# Side-chain replacements in a minibinder for a 2Fe-2S domain protein

The target is a 2Fe-2S iron-sulfur cluster binding domain-containing protein from Myxococcia.

Target sequence: MATVRFLNTDDGEVEVEVPLGTSLLEAAQKAHAPEGSACGGVCACSTCHVHVKKGLNLLSEMEDEENDILDKAFDVEAVSRLGCQAKVEREGVLEVVITRESYETWYNEHPKERHARDERIKLTGSPRTRP

Starting binder: DVVEIIIQILENIIQKAKPGIKTARQQRRLRRRIIRQLRQLREAGIISEKQYDFLKDFFSIKILKLL

Modelled complex:
Amino acid sequence: MATVRFLNTDDGEVEVEVPLGTSLLEAAQKAHAPEGSACGGVCACSTCHVHVKKGLNLLSEMEDEENDILDKAFDVEAVSRLGCQAKVEREGVLEVVITRESYETWYNEHPKERHARDERIKLTGSPRTRP
Amino acid sequence: DVVEIIIQILENIIQKAKPGIKTARQQRRLRRRIIRQLRQLREAGIISEKQYDFLKDFFSIKILKLL
């Protein structure tokens, strides 16, 4: 098992425990973190782009297809991965930041949740689902 | 020993590349290149899985500090 901590969800830091072989996109789905996936996780787009602030070496190696997409992505950093391609291969703690593109893509894909978030912001000034 | 030789070779490659590393994208590509070489050495049986994990961590720290 590995701990995947998403640092910048609408509820702040959220973490989940996942078995080895789990992708960061699957971990985000388990954590209910807004990591988008416009191509459905088939490595055809950069909308699952995350920054792995801790534990980058616990993940599977970046293959050529992922590298090619990241070479053209927005906000690329040395710790960039595509969440659908990066699978946890060693136990430990990962700290993951969801990129702005990925966050916006998730809400574009989930308009009912976007509306609910916008209402929470209007009513409370915060996107949090918990007070 | 084999780990010391690998460290000397890869540190030399990193130092020669260092003046050309100006962006996070270049830094990411250098790290990927170095780690792929370590993976090849592990697959060839030249280093163990534990040595691979150590060297991967060692070089990632060096490369991520270049900017």

All structures and outcomes here are in silico predictions, with binding judged by a model's interface score rather than measured.

## R31Q and K56H

Binder R31 rests on target L56 and hydrogen-bonds to target N57. Binder K56 bonds to that asparagine's backbone, near target R90. The candidate ranks worse and is dropped. It has no reliable docked position; perhaps the shorter side chains cannot keep hold of N57.

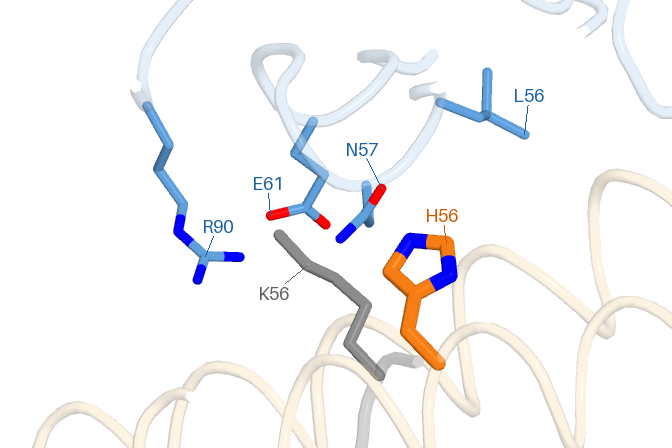
K56H beside target L56, N57, E61 and R90, with the old side chain gray, the new one orange and target residues blue. These views use one predicted model apiece and draw its polar contacts as dashes; only those that persist from model to model count as bonds in the text.

## R25F and D53S

Binder R25 hydrogen-bonds to the backbone of target L70, D71 and A73, while binder D53 forms a salt bridge with target R90. This pair ranks far worse. The model cannot place it confidently, plausibly because phenylalanine donates no side-chain hydrogen bonds and serine carries no charge.

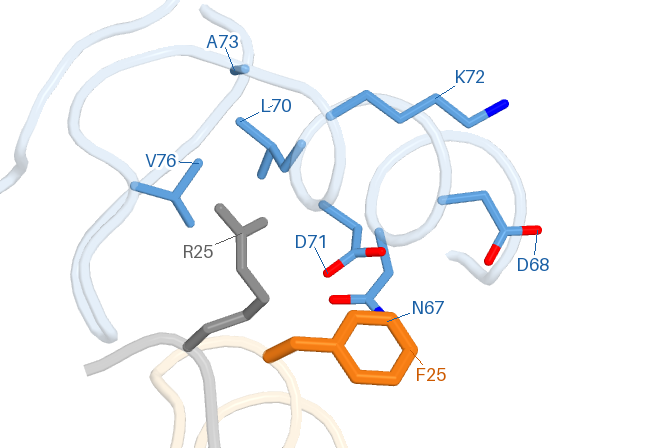
R25F with target L70, D71, A73 and V76.

## R39E and L64Y

Binder R39 pairs with target E63 and lies against E61; binder L64 touches target A78 and V79. A much weaker binder is expected, so the parent sequence stands. No dependable complex emerges. Glutamate may repel its acidic neighbours, and tyrosine may fit the leucine site poorly.

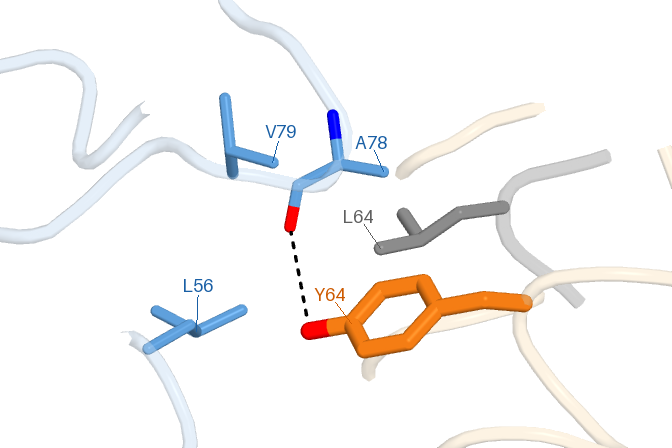
L64Y near target L56, A78 and V79.

## Y52K and K56M

Binder Y52 hydrogen-bonds to target E61, and binder K56 contacts target N57 near the positive R90. The candidate ranks better and becomes the parent sequence. K52 has no lasting contact, M56 stays against N57, and binder R36 shifts from target D64 to E61. Removing a charge beside R90 may help, though neither replacement is tested alone.

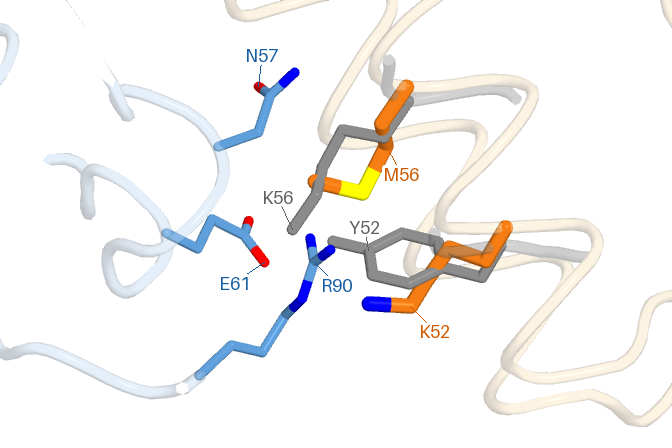
K56M and Y52K with target N57, E61 and R90.

## R32M and L64W

Binder R32 bonds to the backbone of target M62, lies along N67 and pairs with D64. Binder L64 meets target A78 and V79. The result is far inferior by the score. Its docking is uncertain: methionine cannot reproduce arginine's polar bonds, and tryptophan may be too bulky.

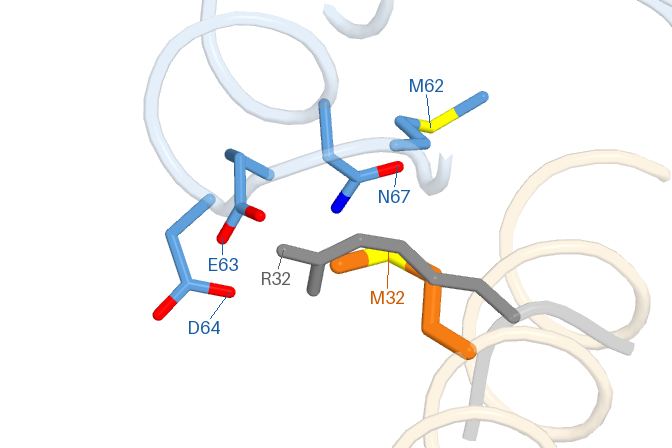
R32M among target M62, E63, D64 and N67.

## Q27K and D57Q

Binder Q27 sits against target A78, and binder D57 hydrogen-bonds to target N57. Together the replacements are expected to hurt greatly. With no trustworthy complex to inspect, one guess is that the longer, neutral glutamine disrupts the bond to N57.

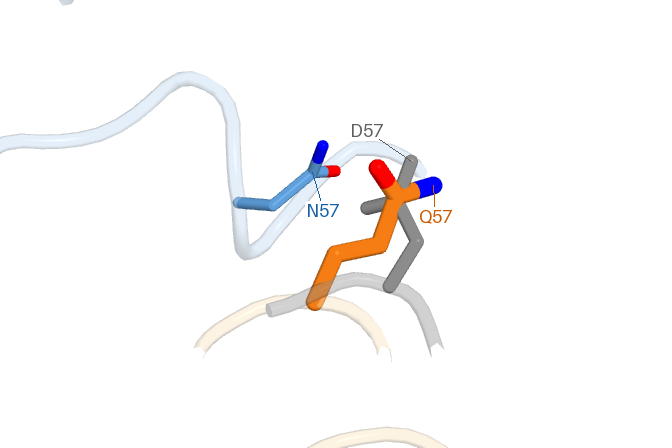
D57Q beside target N57.

## R29F, R32M and R39H

In the parent sequence, these binder arginines pair with target D71, D64 and E89, respectively. The candidate ranks far worse and finds no convincing placement. Stripping so much positive charge from helix 2 probably leaves this acidic surface without partners.

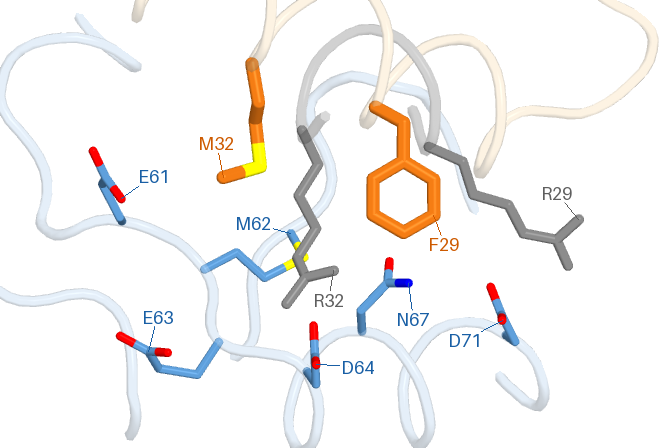
R32M and R29F with target M62, D64, N67 and D71.

## R25F and R28E

Binder R25 bonds to the backbone of target D71 and A73. Binder R28 pairs with target D71, hydrogen-bonds to N67 and touches M62, L70 and A78. The prediction is for a much weaker binder, with no settled binding mode. Target D71 likely suffers from losing both arginines and gaining an acidic neighbour.

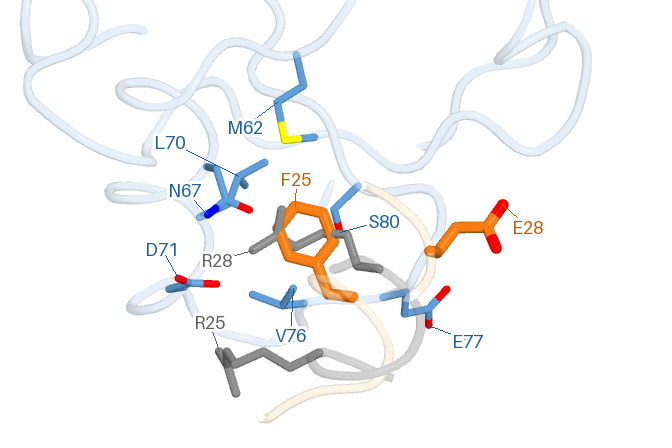
R25F and R28E near target M62, N67, L70 and D71.

## A24Y and Q27V

Binder A24 touches target E77, and binder Q27 touches target A78. This candidate is inferior by the score and is discarded. Y24 still meets E77, but V27 only grazes A78, and binder R36 and R39 lose bonds to the target backbone. The large ring may nudge helix 2 out of position.

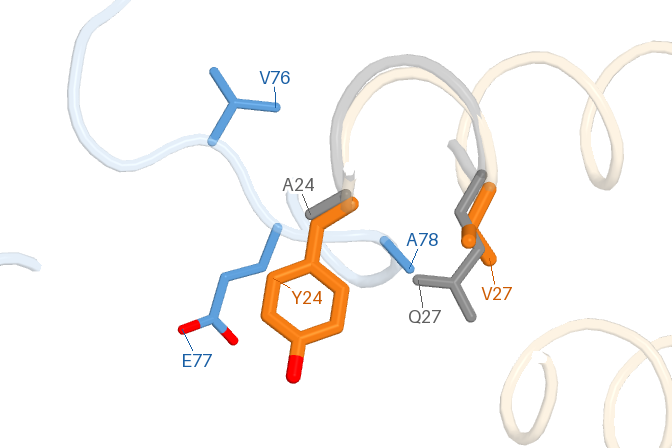
A24Y and Q27V with target V76, E77 and A78.

## E49Q and M56Y

Binder E49 makes no consistent target contact, whereas binder M56 lies against target N57. The pair ranks far worse, and its position on the target is unresolved. A rigid ring may not fit where flexible methionine does, although E49Q could also contribute.

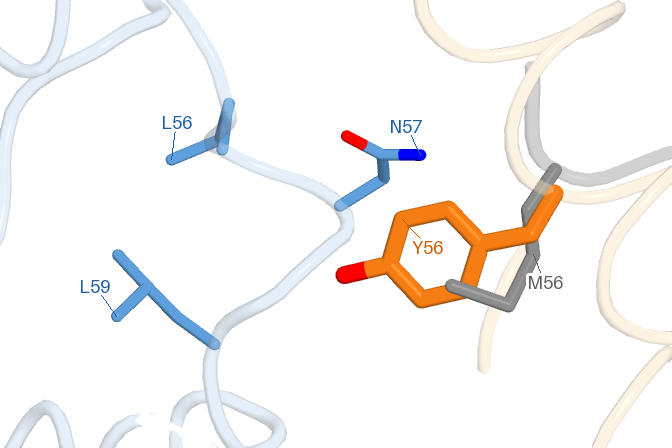
M56Y near target L56, N57 and L59.

## R31Y

Binder R31 still touches target L56 and hydrogen-bonds to N57. This single replacement is expected to help and is carried forward. Y31 keeps the L56 contact without the hydrogen bond; binder M56 leaves target N57, and binder R36 regains target D64. An aromatic face probably covers the hydrophobic leucine better than arginine or glutamine does.

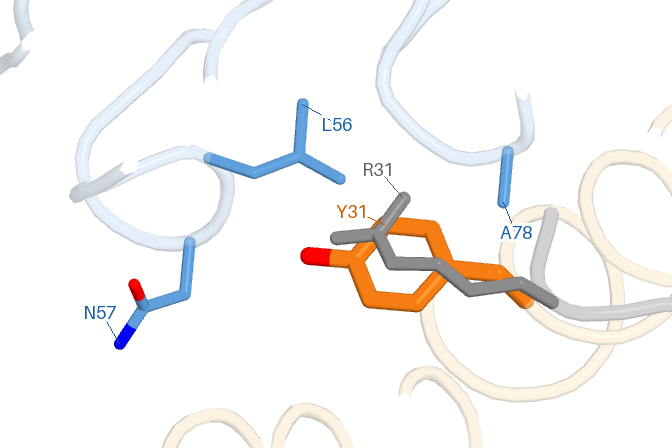
R31Y with target L56, N57 and A78.

## K18R, D53Y and S60T

Binder K18 has no regular target partner, D53 pairs with target R90, and S60 touches target N57. The combination is superior by the score and becomes the parent sequence. R18 stays out of the interface, T60 keeps the N57 contact, and Y53 lies against R90. A ring against arginine may compensate for the lost salt bridge, but credit cannot be divided among the replacements.

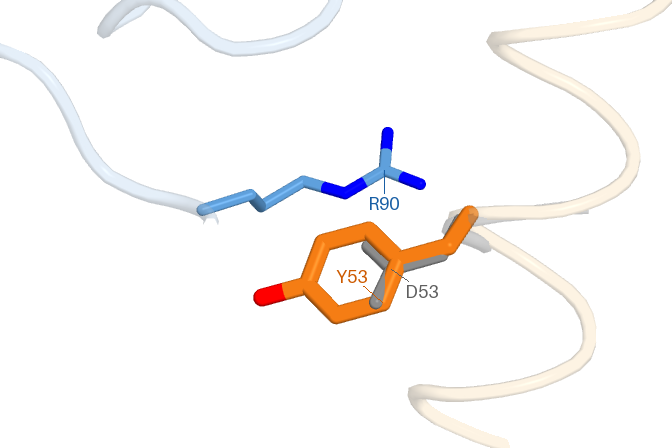
D53Y beside target R90.

## R28E and L64F

Binder R28 bonds to target N67 and D71, while binder L64 now rests on target L56 and V79. The candidate ranks worse. F64 adds contact with target A78, but E28 loses both polar links, and binder R25 releases the D71 backbone. Charge reversal is the likelier cause, though it is not isolated.

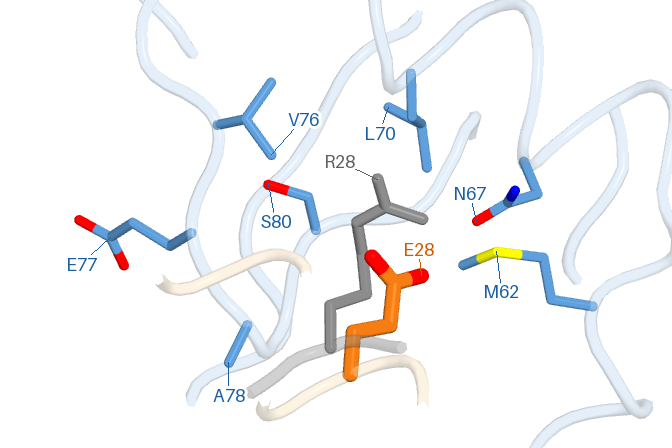
R28E among target M62, N67, L70 and A78.

## Q27V and I35M

Binder Q27 contacts target A78, and binder I35 only brushes target E61. A stronger binder is expected, and both replacements are kept. V27 sits against A78, while M35 has no persistent contact. Valine may suit the small nonpolar alanine, so its earlier setback could reflect A24Y, though M35 might instead drive this gain.

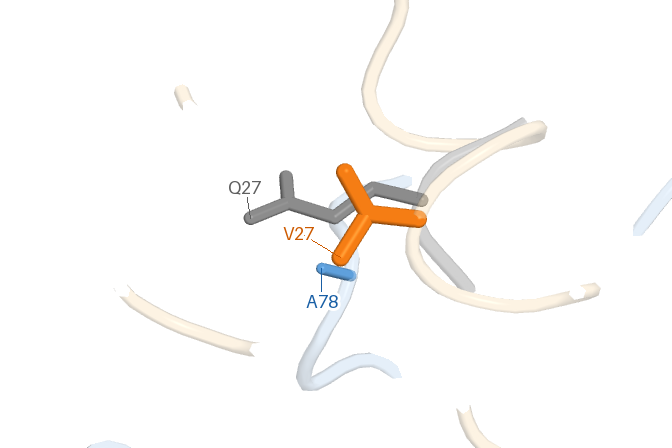
Q27V beside target A78.

## R29E and L41Y

Neither binder R29 nor L41 now holds a steady target contact. The candidate ranks better and becomes the parent sequence. E29 hydrogen-bonds to target N67 despite the nearby negative D71, and Y41 stays clear of the target. The new bond may outweigh the repulsion, or tyrosine may act within the binder.

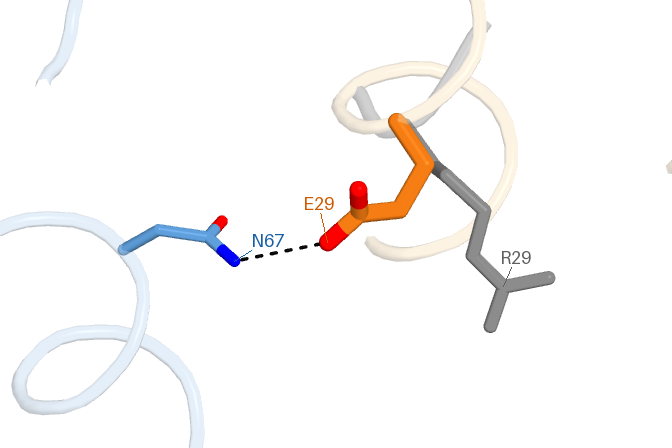
R29E beside target N67.

## Q40N, E49K and M56K

Binder Q40 and E49 lack stable target contacts, and M56 just skims target N57 and R90. These replacements are expected to hurt and are dropped. N40 and K49 engage nothing consistently, while K56 touches target N57, bonds to the L59 backbone and pairs with E89. The added contacts do not explain the decline.

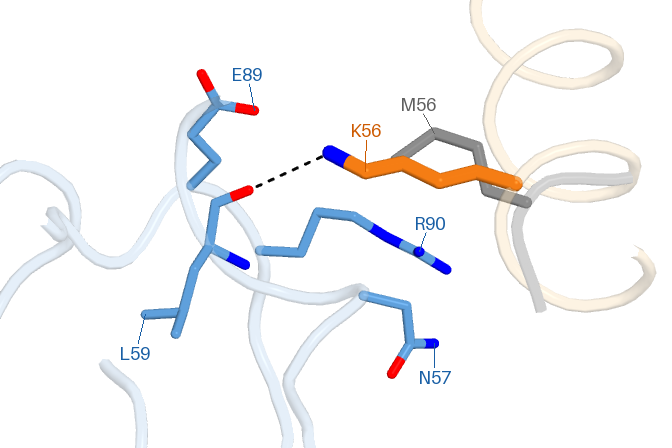
M56K with target N57, L59, E89 and R90.

## R39Y

Binder R39 lies against target E61 and forms a salt bridge with it. The replacement is inferior by the score. Y39 still touches E61 and hydrogen-bonds to target E89, but the salt bridge disappears, as does binder E29's bond to target N67. Positive charge seems preferable here, consistent with the glutamate and histidine candidates.

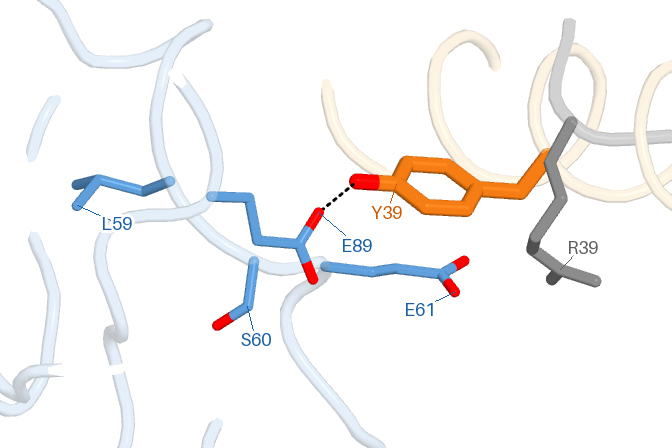
R39Y near target L59, S60, E61 and E89.

## D57A

Binder D57 hydrogen-bonds to target N57 and pairs with target R90. Alone, this replacement ranks far worse. A57 hardly reaches the asparagine and makes neither bond. Together with the glutamine candidate, this suggests that the site needs a short, negatively charged side chain.

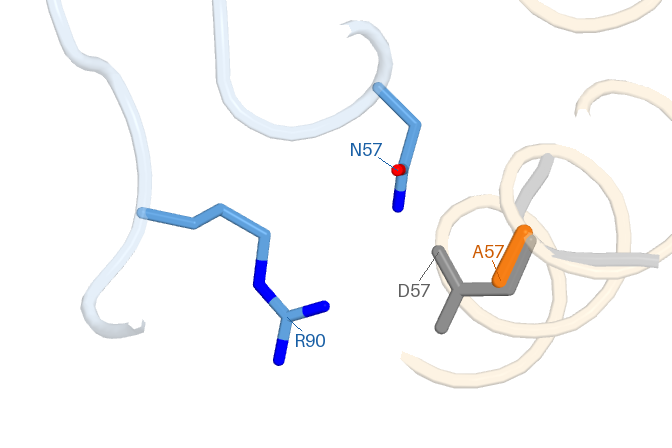
D57A with target N57 and R90.

## N12R

Binder N12, in helix 1, has no sustained target contact. The candidate ranks about the same, so the parent sequence is retained. R12 also lies away from the target, which probably explains the lack of effect.

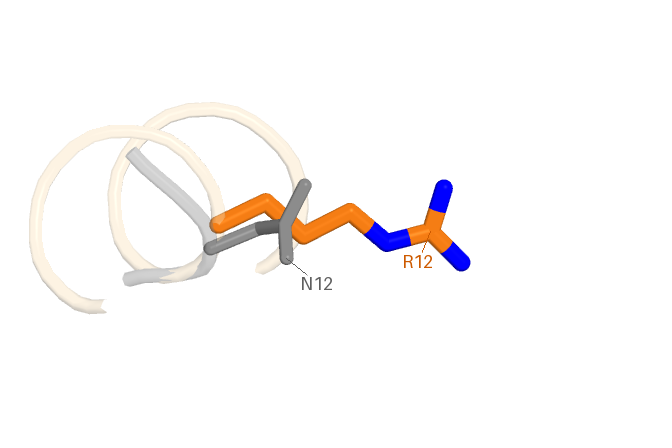
N12R, with no target residue close enough to be drawn.

## The final design and what the target favors

The best design is the candidate that introduces R29E and L41Y, and it also carries K18R, Q27V, R31Y, I35M, Y52K, D53Y, K56M and S60T. It ranks far better than the start, with a confidently predicted interface.

Final binder: DVVEIIIQILENIIQKARPGIKTARQVRELYRRIMRQLRQYREAGIISEKQKYFLMDFFTIKILKLL

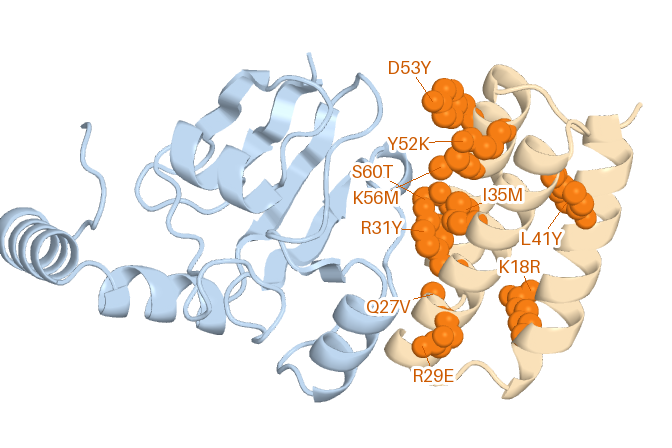
The final complex, with the target pale blue, the binder pale orange and side chains that differ from the start as orange spheres.

The predictions favor a positively charged helix 2 against the target's acidic face: binder R25 and R28 at target D71, R32 at D64 and the M62 backbone, and R39 at E61. Binder E29 is an exception, accommodated where it can bond to target N67. On helix 3, they strongly favor aspartate at binder position 57, linking target N57 and R90.

Around these polar anchors, the favored design puts binder Y31 and L64 on target L56, Y53 on R90, T60 on N57, and the compact A24 and V27 on E77 and A78. Single replacements support Y31, R39 and D57 directly; the other preferences rest on combined changes.

The predictions argue against neutralizing or reversing the anchoring charges and, less certainly, against rings at binder positions 24, 56 and 64. Extra contacts alone do not ensure better predicted binding.